Engineer: The site on this Clostridium DUF1659 domain-containing protein sets a largely nonpolar helix beside a strand and a loop with exposed backbone. A binder has to cover the greasy surface while satisfying those polar groups.

The target is: MAVTTTLKSKTLAIEVEKGQDLAGDPIYAKKSFSGVKLTATDQAVYNVAEAIKTVLSGSTRDTYINEVEVVANV

The starting minibinder is: SVEEKIEEFYYELLSFLKEKDPKLAEKFEKVAEIASPDGLKFLIDLAKIAMGDDEEAAKIIEKGKRVLEEYKKENQ

Predicted complex (target, then binder):
């Protein structure tokens, strides 16, 4: 038996400007897109993120690939 | 099957986009290439962002939401 991890899900998240705080600094919120294929390459996800940014109304900051792994002793 | 309904939603959405905004349709095709069957919500959310004010698009989006709910029931 060995402790292993198994990739369970991928999510693309993009930080999008949603306004400003009282000091005038931008406020960002994450826009998350779940259900990315586990076999999708980082390049393919990046290309999709860039395409999504072209239809967003606000400026963007960081882009994330969030991966969730199940840890088990199998 | 729910998977057939997902494909029908995808084709209906893309057909609408190709008539209205072919460049946006190309972007949705790229999204579909990386979307898993669980990623139907992915396409619905993107469509709401891109076309949220379009009345015809809203009807297609509502169909997608119903298909998503059906998918969740089958995969509980």
């Amino acid at each position: 038996m060995a402790v292993t991890t198994t990739l369970k899900s991928k999510t693309l998240a993009i930080e999008v400007e949603k306004g400003q705080d009282l000091a005038g600094d931008p406020i960002y919120a994450k826009k998350s897109f779940s259900g990315v294929k586990l076999t999708a390459t980082d390049q393919a996800v990046y290309n999709v993120a860039e395409a999504i940014k072209t239809v967003l109304s606000g400026s963007t900051r960081d882009t994330y690939i969030n991966e969730v792994e199940v840890v088990a002793n199998v | 099957s729910v998977e057939e309904k997902i494909e029908e939603f995808y084709y209906e959405l893309l057909s609408f986009l190709k008539e209205k905004d072919p460049k946006l349709a190309e972007k949705f095709e790229k999204v579909a290439e990386i979307a898993s069957p669980d990623g139907l919500k992915f396409l619905i959310d993107l469509a709401k962002i891109a076309m949220g004010d379009d009345e015809e698009a809203a009807k297609i989006i509502e169909k997608g939401k119903r298909v998503l709910e059906e998918y969740k029931k089958e995969n509980q």

Analyst: Every structure and binding outcome here is computed rather than measured.

Engineer: Do S to F at position 36 and D to I at position 38 make a better or worse binder?

Analyst: Worse, by prediction. The parent's loop residue S36 hydrogen-bonds to the backbone of target G35, which its D38 grazes. Bulky nonpolar groups may suit this spot poorly, but the design has no reliable pose to inspect.

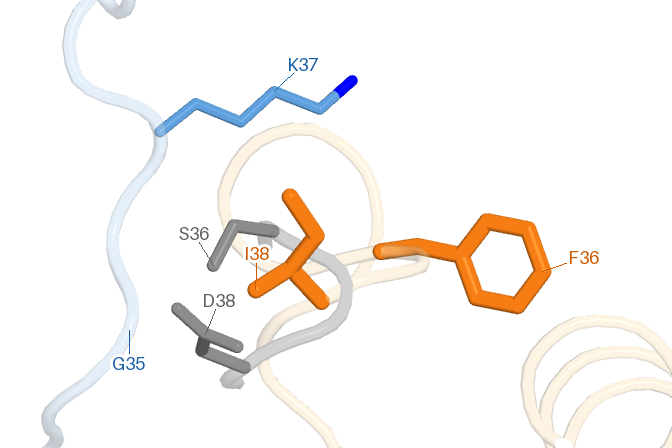
S to F at position 36 and D to I at position 38, old side chains gray and new orange, with target G35 and K37 in blue. The close-ups each come from a single predicted structure, whose polar contacts are dashed; the discussion ignores those that don't recur across predictions.

Engineer: Should L to R at position 24 and I to M at position 34 go into affinity maturation?

Analyst: No, they are predicted to undermine binding. Binder L24 brushes target V55, while binder I34 rests against target A40, A44, V45 and V48. Added charge or flexibility could unsettle that packing, though the new placement is uncertain.

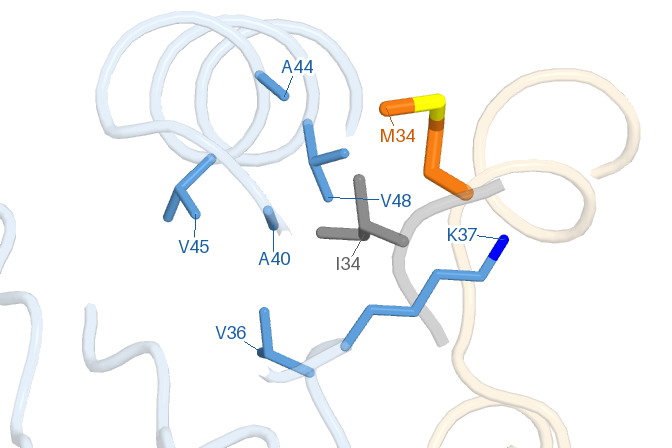
I to M at position 34, with target K37, A40, A44, V45 and V48.

Engineer: With K to Y at position 27 and A to Q at position 50, would binding suffer?

Analyst: Yes, predicted binding suffers. The parent's K27 hydrogen-bonds to target T54, and its A50 sits against target V55. Bulkier groups may crowd the helix, but no dependable pose emerges.

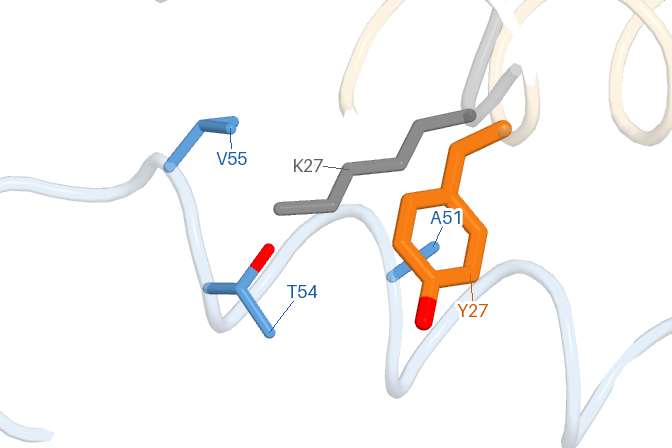
K to Y at position 27, with target A51, T54 and V55.

Engineer: Is binding predicted to strengthen with F to V at position 42 and I to K at position 49?

Analyst: No, it appears weaker, with the pose unresolved. Binder F42 covers target F33 and I52, and binder I49 meets target K31, V55 and L56. Shrinking one and charging the other probably sacrifices nonpolar burial.

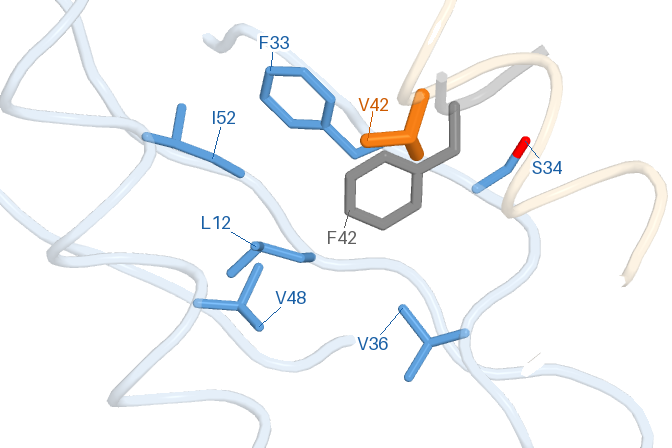
F to V at position 42, with target F33, V36 and I52.

Engineer: Is K to R at position 27 with F to V at position 42 better or worse?

Analyst: Worse in the prediction, again without a trustworthy placement. Arginine keeps the charge, so suspicion falls on the lost ring, although neither replacement is isolated.

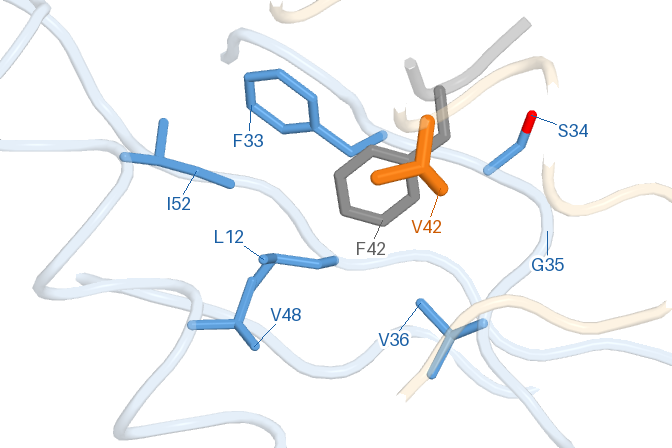
F to V at position 42, with target F33, V48 and I52.

Engineer: Should E to K at position 33 go forward?

Analyst: Yes, predicted binding improves greatly, and this becomes the parent. Binder E33 has a backbone hydrogen bond to target K37, whereas K33 pairs backbones with target G35 and lies against V36. The pose shifts: binder L24 reaches target A51, and binder K27 leaves target A51 and T54 for N47 and V48. The new seating plausibly explains the gain.

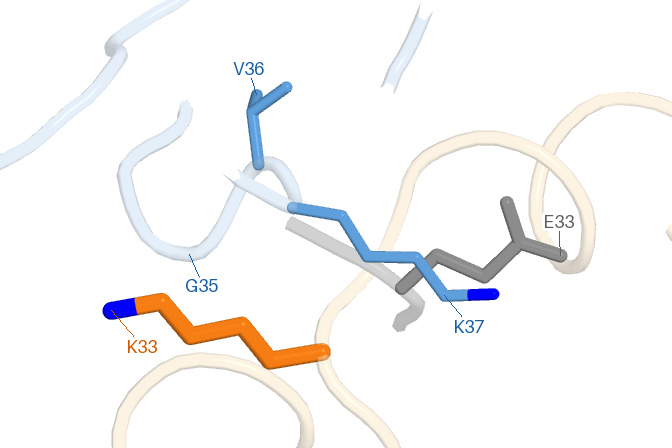
E to K at position 33, with target G35, V36 and K37.

Engineer: Would E to N at position 4 and V to I at position 31 hurt binding?

Analyst: Yes, modelled binding drops. In the shifted parent, V31 pairs backbones with target K37 and nestles among A40, A44, V45 and V48, as binder I34 does in the starting design. I31 loses that bond and touches target V48 and I52, suggesting a tight space. Binder position 4 makes no lasting contact either way.

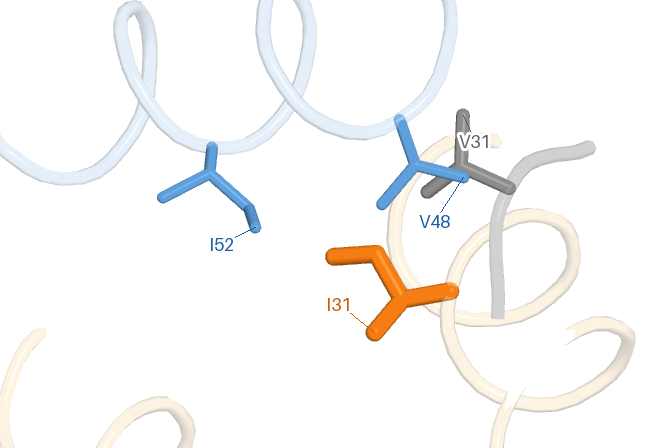
V to I at position 31, with target V48 and I52.

Engineer: Do K to D at position 33 and D to Q at position 38 strengthen predicted binding?

Analyst: Yes, it appears stronger, and both enter the parent. Binder D33 keeps the backbone bond to target G35 and now touches K37, whose positive charge may favor aspartate. Binder position 38 goes from resting on target G35 to skimming S34 and G35, and binder L24 gains target I52. Either replacement could be responsible.

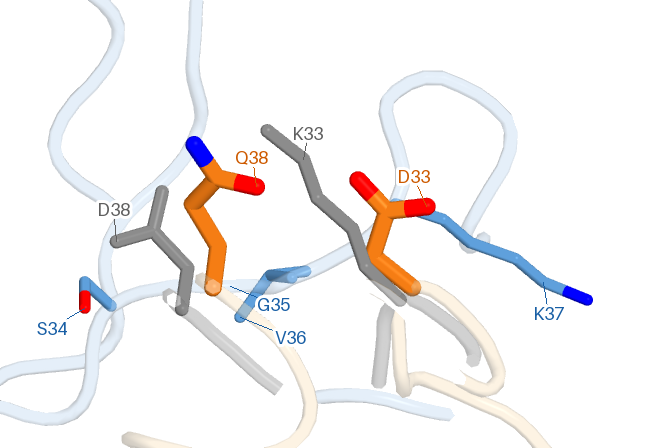
K to D at position 33 and D to Q at position 38, with target S34, G35, V36 and K37.

Engineer: Does F to W at position 9 make the binder better or worse?

Analyst: Far worse, as computed. Neither residue steadily touches the target, yet binder L24, K27 and V31 lose target I52, V48 and A40, respectively. The larger ring may disturb the binder's own helix packing.

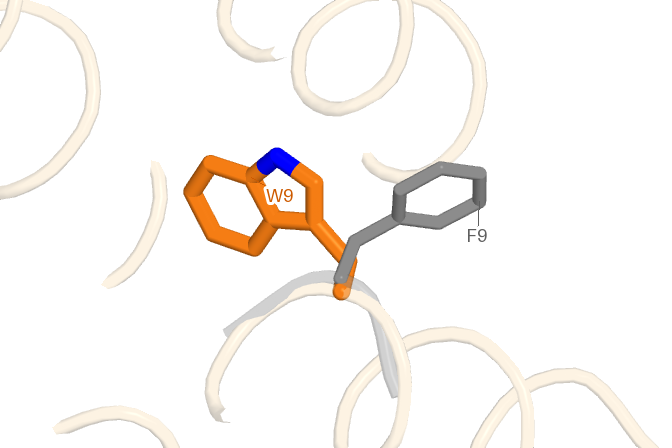
F to W at position 9, with no target residue close enough to draw.

Engineer: Do K to M at position 27 and V to I at position 31 belong in affinity maturation?

Analyst: No, expected binding falls sharply. Here I31 keeps the valine's contacts, so crowding is not a sure explanation. The losses lie elsewhere: binder position 27 lets go of target V48, binder L24 of target A51 and I52, and binder D33 of target K37.

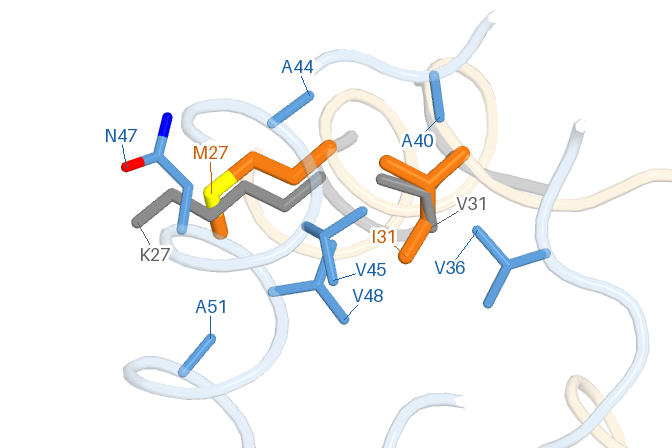
K to M at position 27 and V to I at position 31, with target A44, V45, N47 and V48.

Engineer: Would binding suffer with S to G at position 36?

Analyst: Yes, severely, by prediction, and the pose becomes uncertain. S36 has no stable target contact in this parent, so contacts do not explain it. Glycine may loosen the binder's loop.

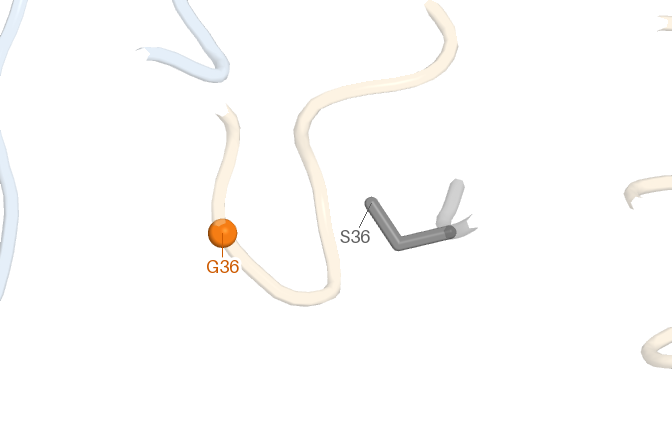
S to G at position 36, with no target residue close enough to draw.

Engineer: Is tighter binding predicted for D to L at position 21 with K to Q at position 27?

Analyst: No, it appears much weaker. Binder Q27 retains target N47 and V48, while binder position 21 loses only a glancing touch on target V55, which binder A50 now meets. The contacts explain little, though the aspartate may stabilize its own loop.

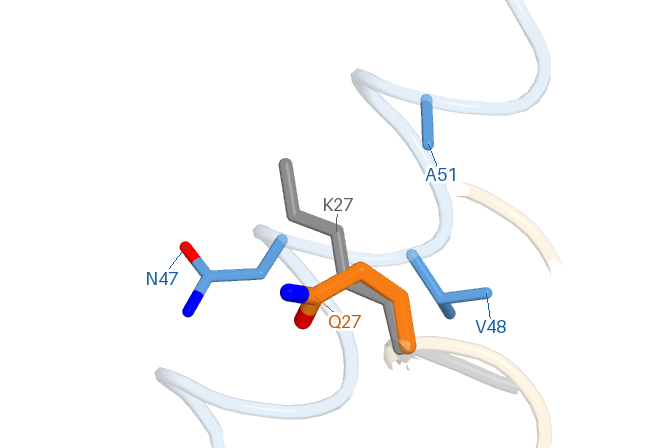
K to Q at position 27, with target N47, V48 and A51.

Engineer: Are K to M at position 27 and K to R at position 72 better or worse together?

Analyst: Much worse, as modelled. Binder M27 keeps target N47 and V48, and position 72 stays off the interface. Binder L24 loses target I52, but that hardly accounts for so large a drop.

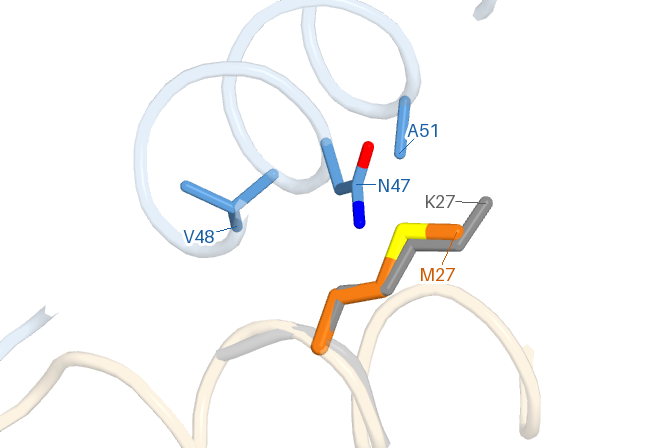
K to M at position 27, with target N47, V48 and A51.

Engineer: Should D to G at position 21 and L to F at position 46 be kept?

Analyst: No, they badly undermine predicted binding. Binder F46 touches target I52 as leucine does, but binder L24 loses it, and position 21 no longer grazes target V55. The ring may crowd its neighbors, or glycine may slacken the loop.

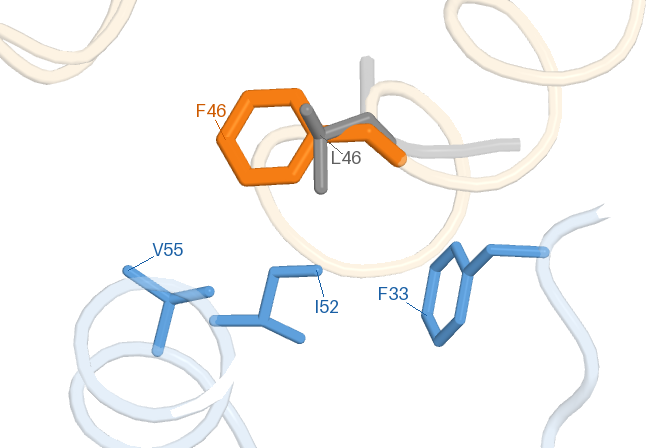
L to F at position 46, with target F33, I52 and V55.

Engineer: Would D to E at position 33 cost binding?

Analyst: Yes, the predicted cost is large. Binder E33 trades the backbone bond with target G35 for one to K37, and the pose slips toward the starting arrangement. Binder K27 returns to target A51 and T54, while binder L24 loses target A51 and I52. With charge unchanged, side-chain geometry seems to matter.

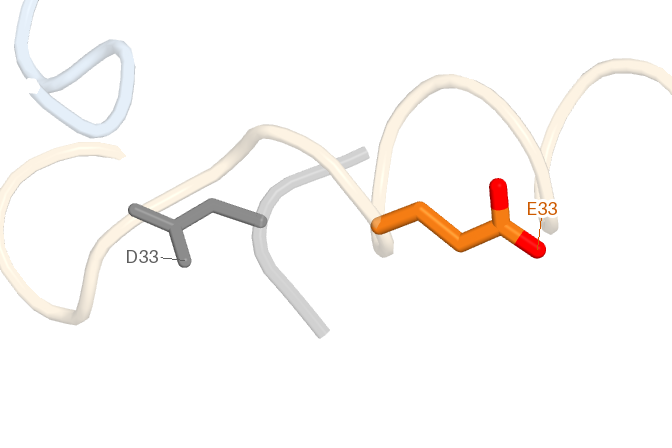
D to E at position 33, with no target residue close enough to draw.

Engineer: Are K to E at position 27 and L to V at position 46 predicted to strengthen binding?

Analyst: Yes, it appears stronger, and both are kept. Binder E27 adds target A51 to N47 and V48, and binder V46 adds target F33 to I52, although binder D33 loses its backbone bond to target G35. The helices may settle more snugly, but neither replacement can take sole credit.

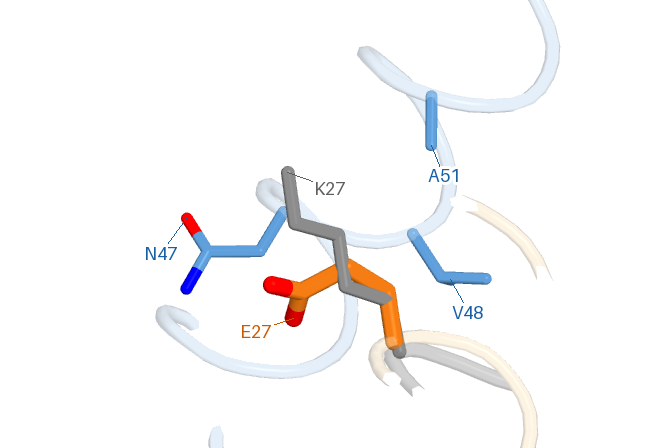
K to E at position 27, with target N47, V48 and A51.

Engineer: Which design is best overall?

Analyst: That one, predicted to bind far better than the start. It carries E27, D33, Q38 and V46: SVEEKIEEFYYELLSFLKEKDPKLAEEFEKVADIASPQGLKFLIDVAKIAMGDDEEAAKIIEKGKRVLEEYKKENQ

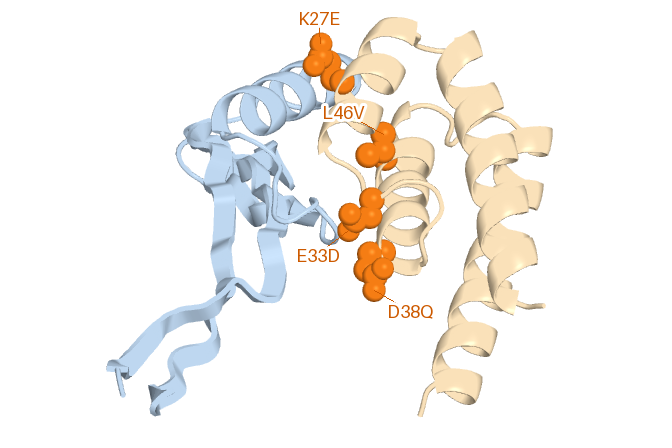
The final complex, target pale blue and binder pale orange, with side chains that differ from the start as orange spheres.

Engineer: What does this target want from a binder?

Analyst: The predictions favor a compact valine at binder position 31, tucked against target A40, A44, V45 and V48 and pairing backbones with K37. They favor nonpolar cover from binder L24, F42, V46 and I49 across target F33, A51, I52, V55 and L56, with binder D45 also against that phenylalanine. At the edges, the favored design sets E27 along the target helix and D33 beside target K37.

They disfavor glutamate at binder position 33, where lysine and aspartate both do better, as well as tryptophan at 9 and glycine at 36, which probably disturb the binder's shape. Methionine at 27, isoleucine at 31, valine at 42 and losing aspartate at 21 also look best avoided, though that evidence comes only from paired replacements.